A minibinder against 8-oxo-dGTP diphosphatase

The starting design is a helical minibinder of 84 residues, set against 8-oxo-dGTP diphosphatase from Cyanophyceae. All structures and binding outcomes here are computed predictions, and none comes from an experiment.

Target sequence: MHKIQGCVIILFNSDNKILLVLRDNKESIPFPNSWNLLGGFIEKGESPEECIRREIREEIEIELGNIKFFQKYTVYDREHYIFWKQINLDLTQVKLNEGQRLAYFSKDELEKYQLAFQCNKILNDFFSLVL

Starting design: MSKELSEEEKEEIIEELLDVMDNLPADDDMLELLFGIIELIDTGDYSSKEFYNLAEAIEKDWEDEGRADEVLKKMIKIVKKINQ

On helix 1, binder I14 and L18 rest against target Y76, while binder D22 forms a salt bridge with target R78 and a hydrogen bond to the backbone of target I4. Helix 2 lays L31 and F35 against target F41, pairs E32 with target R23 and extends E39 to target Q118. Helix 3 leans on the target loop from E27 to P30. This design is the initial running best.

The first variant, A26→P/L33→Q/G36→H/N53→Q, is predicted to be neutral. Binder P26, in a loop, adds contact with target I4. On helix 2, Q33 hydrogen-bonds to the backbone of target S28, and H36 meets target P30 and F31. Binder Q53 lets go of target E27, however, and binder D42 loses its hydrogen bond to target Y76. Gains and losses may cancel, and the starting design stays.

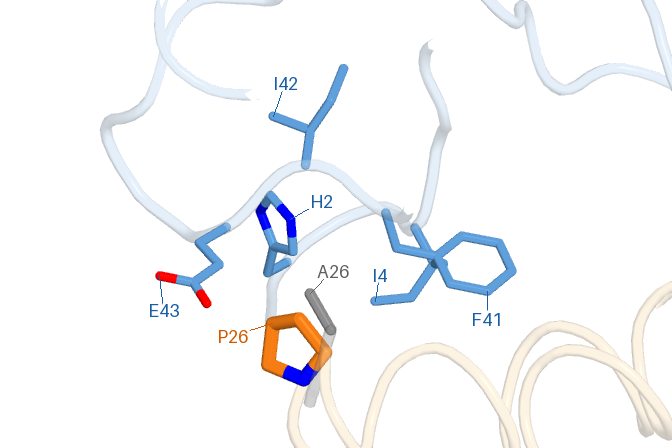
Binder A26→P near target I4, F41 and E43, with the old side chain gray, the new one orange and target residues blue. Here and below, any dashes link polar atoms that lie close in one sampled model; the text follows the consensus of the predictions, so the two can differ.

With M21→A/E32→D, predicted affinity is higher. The alanine on helix 1 gives up methionine's contact with target F41 and only grazes target I4. Binder D32 keeps the salt bridge to target R23 with a shorter side chain, and binder F35 trades target F117 for I4. The smaller residues may let helix 2 settle more snugly, though neither swap can be credited alone. Both are carried into the new running best.

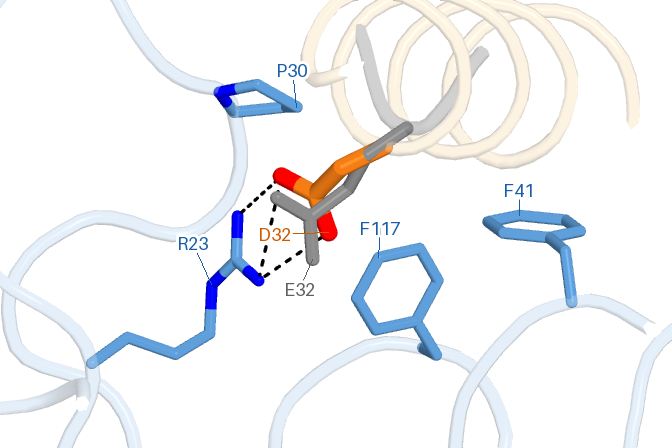
Binder E32→D with target R23, P30, F41 and F117.

L33→I/G36→D is predicted to be harmful. Binder I33 makes firmer contact with target P30, and binder D36 lies against target P30 and F31, where glycine hardly reached. D36 also takes over the salt bridge to target R23, which binder D32 loses. The added carboxylate seems to compete for an existing partner, while binder F35 slips off target H80. Neither swap is kept.

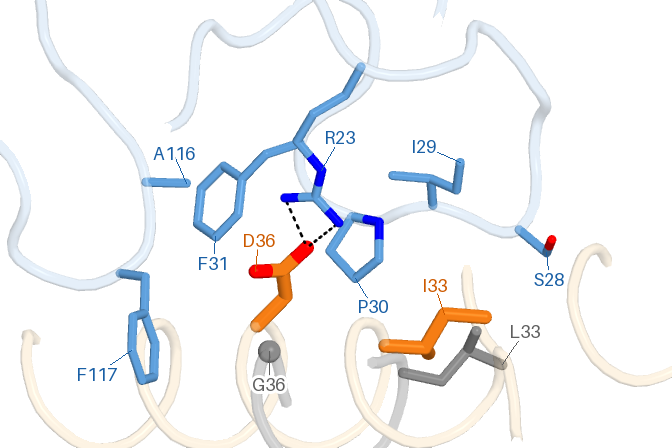
Binder G36→D and L33→I beside target R23, P30 and F31.

Predicted affinity is much lower for F35→Y/I58→V. In the running best, binder F35 sits among target I4, F41, V75, R78 and H80, and I58 on helix 3 touches target S28. The variant cannot be placed reliably, so its contacts are unknown. Burying a hydroxyl in that largely nonpolar pocket could be costly, but the shorter valine may also contribute.

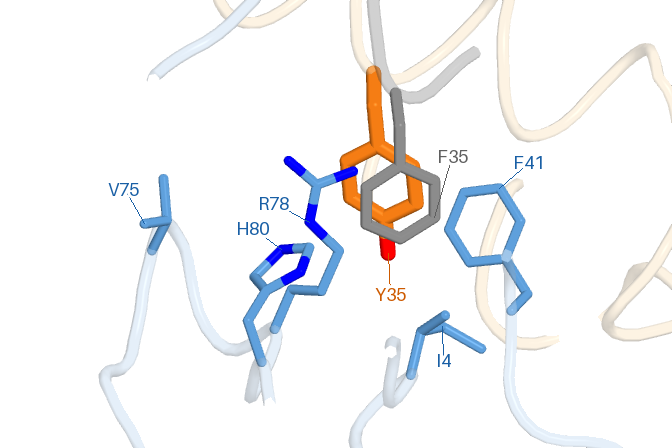
Binder F35→Y amid target I4, F41, V75, R78 and H80.

The variant F35→L/G36→Y/L54→K/D61→N is predicted to be strongly deleterious, and it yields no trustworthy arrangement of the complex. The swaps remove the aromatic ring from the pocket and put a bulky side chain near target P30 and F31. On helix 3, they place a charge where leucine met target I29 and neutralize the aspartate that bonded to target S28. Any of these could be responsible.

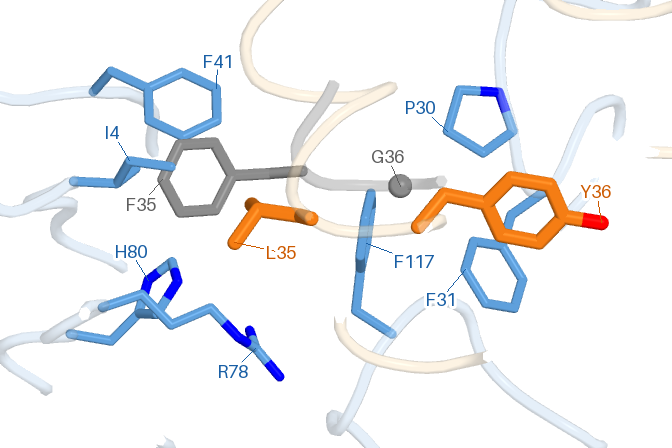
Binder F35→L and G36→Y with target I4, P30, F31 and F41.

For L31→K/F35→M/E39→A/W62→Y, predicted affinity is far lower. Binder K31 still touches target I4 and F41, but brings a charge to a hydrophobic patch. Binder M35 reaches that same pair without the ring's contacts to target V75, R78 and H80. Binder A39 retains target F31 but loses F117 and Q118, and binder position 62 stays out of contact. Thinner packing along helix 2 is a likely cause.

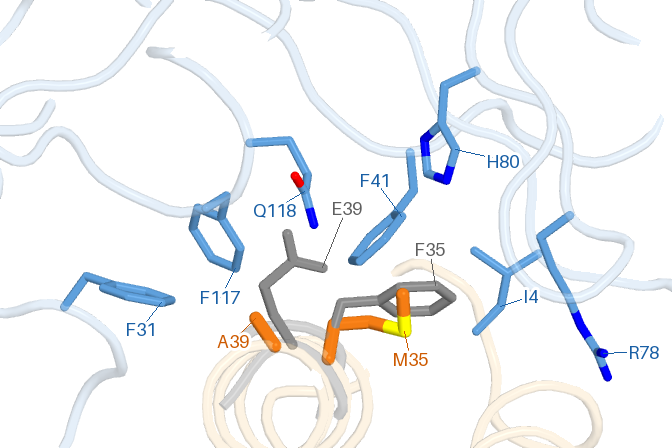
Binder F35→M and E39→A near target I4, F41, F117 and Q118.

A21→V/D22→L/A26→W/D61→L is predicted to be very harmful. No dependable binding geometry emerges, leaving only the old contacts as a guide. Leucine cannot reproduce the bonds from binder D22 to target R78 and the I4 backbone, or from binder D61 to target S28. Tryptophan may also crowd the spot where binder A26 met target F41 and E43.

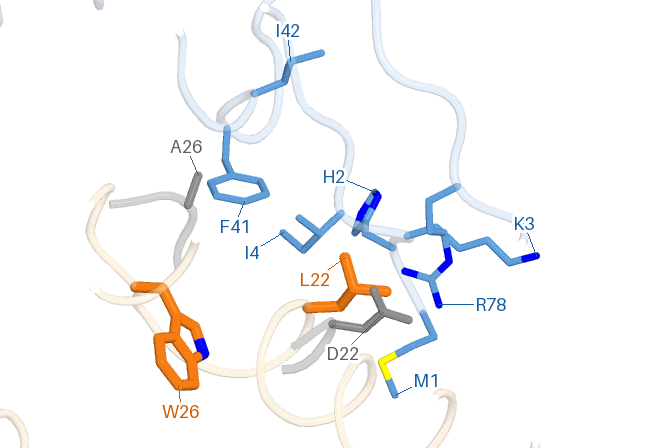
Binder D22→L and A26→W near target I4, F41 and R78, with the variant laid onto the earlier design's pose.

Predicted affinity is lower with E11→Q/I58→P. On helix 1, Q11 loses the glutamate's contact with target Y76, and binder I14 comes away from that ring too. Binder P58 no longer reaches target S28. Proline lacks the backbone hydrogen that a helix uses for bonding, so it may distort helix 3, although contacts suffer at both swapped sites.

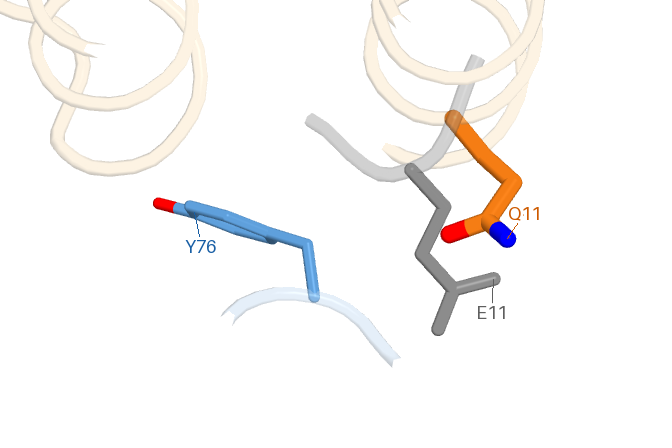
Binder E11→Q next to target Y76.

The pair I14→F/D42→Y is predicted to be deleterious. Binder F14 stays on target Y76, and Y42 on helix 2 finds target V75. Target R78, though, now pairs with binder E39 and parts from binder L18 and D22, and D22 also loses its hydrogen bond to target I4. The larger rings may push helix 1 out of its seat.

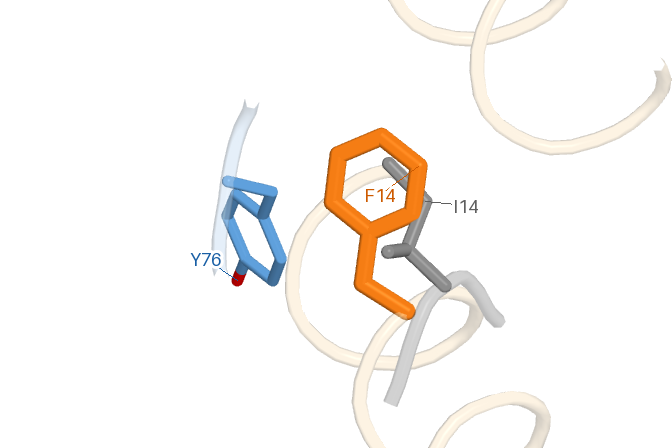
Binder I14→F beside target Y76.

With D32→K/I58→L, predicted affinity is much lower. Reversing the charge at binder position 32 replaces the salt bridge to target R23 with bridges to target E59 and E98, plus contact with target F41. Binder L58 touches target S28 as isoleucine did, while binder F35 loses target V75. The new ion pairs apparently do not make up for leaving R23, though a cost from the leucine cannot be excluded.

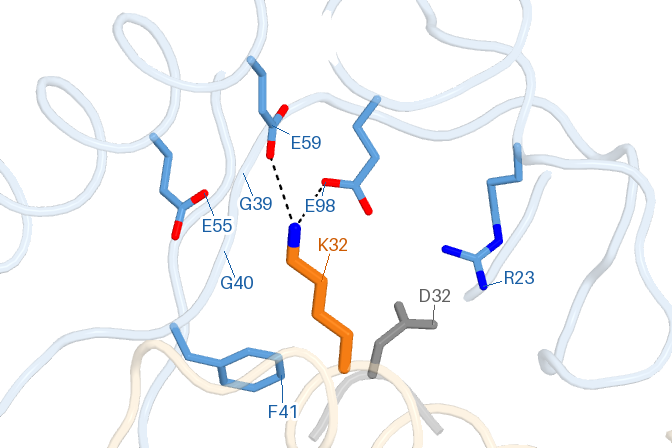
Binder D32→K among target R23, F41, E59 and E98.

E15→Y/A21→S is predicted to be harmless, with no clear gain. On helix 1, Y15 gives up a hydrogen bond to target Y76 but lies against target Y76 and D77. Binder S21, like alanine, only brushes the target. These positions appear to have some latitude, and the running best still carries just M21→A/E32→D.

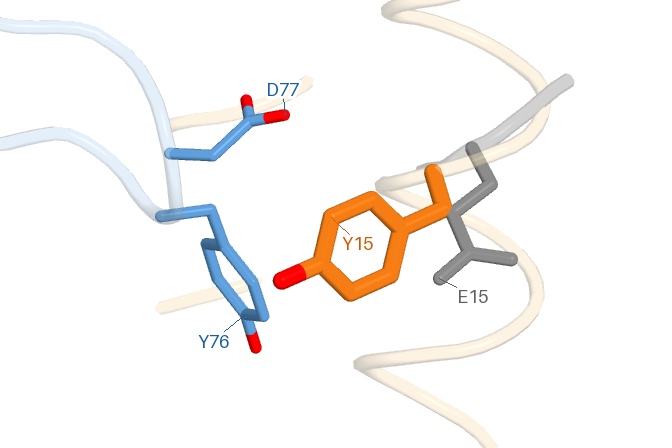
Binder E15→Y with target Y76 and D77.

The variant P25→Q/D28→K/L33→I/V79→L is predicted to be beneficial. On helix 2, D28 had no lasting partner, whereas K28 forms salt bridges with target E55, E59 and E98. Binder I33 sits more firmly on target I29 and P30, while binder Q25 in the loop and L79 on helix 4 remain outside the interface. Offering a positive charge to this acidic cluster, with binder D32 still on target R23, is the most plausible source of the gain, but it is not tested alone. All four swaps join the running best.

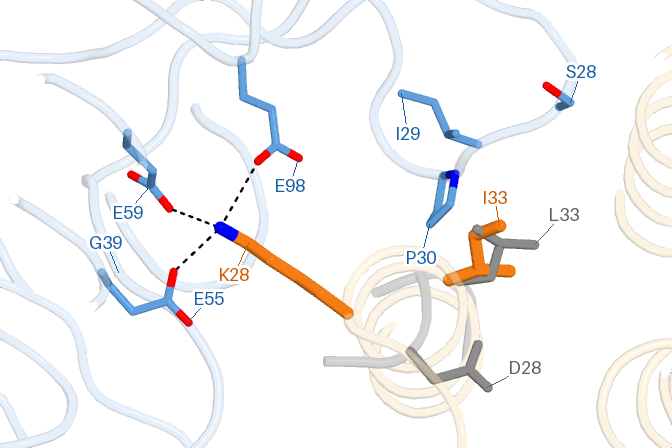
Binder L33→I and D28→K with target I29, P30, E55, E59 and E98.

Predicted affinity is essentially unchanged by W62→Y/D69→N. Binder position 62 on helix 3 and position 69 in a loop make no persistent contact with the target before or after, which fits the result. The swaps are not adopted.

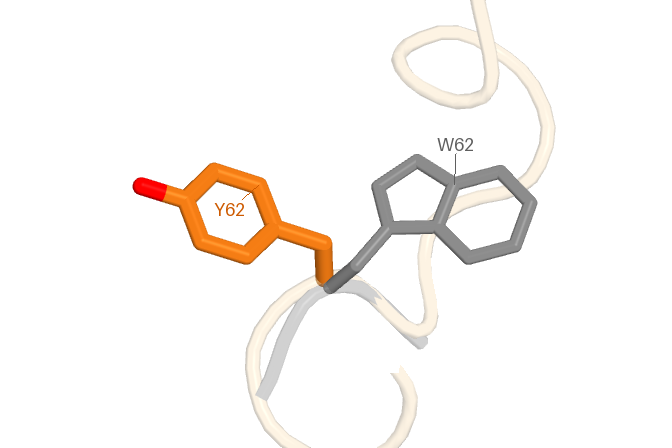
Binder W62→Y, with no target residue near enough to be drawn.

L18→Y/D32→E/I33→L/A57→S is predicted to be highly deleterious. The binder shifts on the target, and its Y18 lies on target H2 and I4 where leucine lay on Y76 and R78. Binder D22 loses its bonds to target I4 and R78. Binder E32 leaves target R23 and ends up near the like charge of target E55, while binder L33 loosens its hold on the target loop. Since glutamate reached R23 in the starting design, the bulky tyrosine is a likelier trigger for the shift.

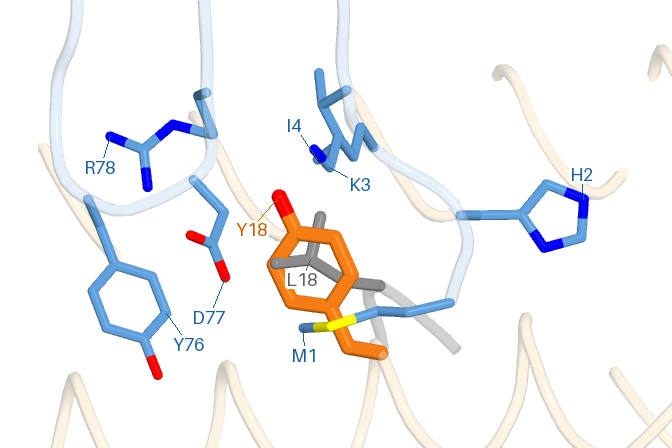
Binder L18→Y near target H2, I4, Y76 and R78.

For I58→L/D61→E, predicted affinity is lower. Both helix 3 residues lose target S28, including the hydrogen bond made by the aspartate, and binder I33 comes off target I29 and P30. The swaps preserve chemical character, so side-chain shape and length seem to matter against this loop.

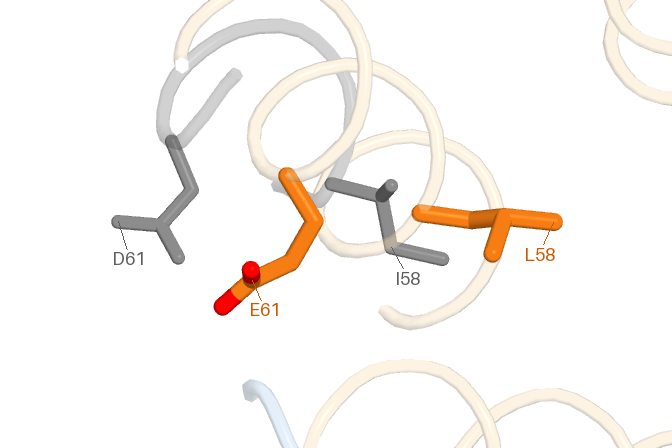
Binder D61→E and I58→L, with the old binder laid onto the new pose and no target residue close enough to be drawn.

E11→Y/D22→N/E39→S/A57→L is predicted to be severely harmful, and the binder's placement becomes uncertain. Asparagine lacks the charge that paired binder D22 with target R78, and serine is probably too short to follow binder E39 to target V75, F117 and Q118. The other swaps add bulk beside target Y76 and beside target E27 and S28. Their separate effects cannot be told apart.

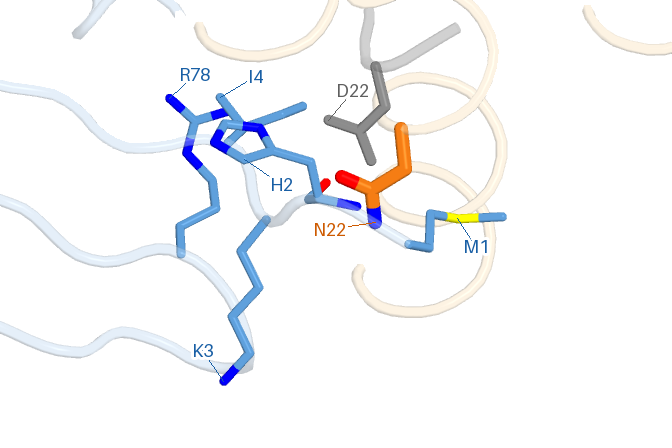
Binder D22→N with target K3, I4 and R78.

Predicted affinity is far lower with I14→L/K28→R/I38→M/I58→T. Binder R28 keeps the lysine's salt bridges and adds target E58, but also approaches the positive target R54. Binder M38 reaches target I4 and R78, and binder T58 bonds to the backbone of target S28. Meanwhile binder L14 and E15 no longer pack against target Y76, and binder D22 loses its hydrogen bond to target I4. The disturbance to helix 1 may outweigh the new contacts.

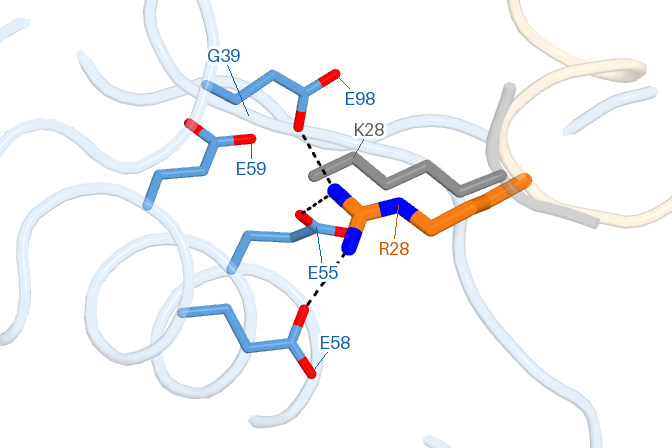
Binder K28→R among target E55, E58, E59 and E98.

The pair G36→I/I58→H is predicted to be strongly deleterious, with no credible fit to inspect. A branched residue replaces glycine close to target P30, F31 and F117, and a polar ring replaces the isoleucine on target S28. Histidine was tolerated at binder position 36 in the first variant, so size alone is an incomplete explanation. Branching there, or the change at binder position 58, may matter more.

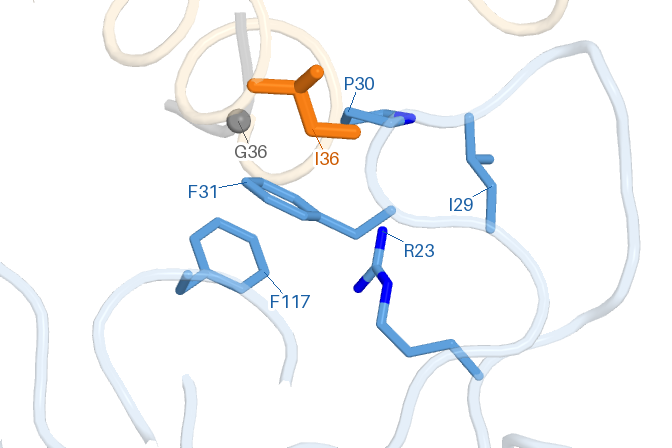
Binder G36→I near target P30, F31 and F117, with the variant laid onto the earlier design's pose.

The best design overall carries M21→A/P25→Q/D28→K/E32→D/L33→I/V79→L. Its predicted affinity is much higher than that of the starting design, and its interface is modelled with confidence.

Final design: MSKELSEEEKEEIIEELLDVADNLQADKDMLDILFGIIELIDTGDYSSKEFYNLAEAIEKDWEDEGRADEVLKKMIKILKKINQ

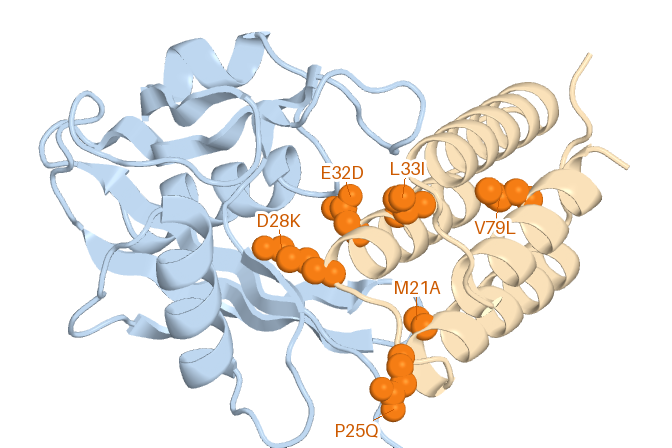
The whole final complex, with the target pale blue, the binder pale orange and side chains that differ from the start as orange spheres.

The predictions favor a hydrophobic center flanked by well-placed charges, although grouped swaps make each position's role an inference. At the center, binder L31 and F35 cover target I4 and F41, and every variant that replaces the phenylalanine fares much worse. Around them, the favored pattern is binder aspartate at 22 for target R78 and the I4 backbone, aspartate at 32 for target R23, and lysine at 28 for target E55, E59 and E98. Binder E39 supplies the length to reach target F117 and Q118.

At the edges, the predictions favor aliphatic binder I14 and L18 on target Y76, and binder I33, L54, A57, I58 and D61 along the target loop around S28. A small residue suits binder position 21, and glycine is sufficient at 36. They argue against aromatic bulk at binder positions 14 and 18, a positive charge at 31 or 32, a competing acid at 36 and replacement of I58. Above all, they disfavor new contacts that come at the expense of the bonds made by binder D22 and D32.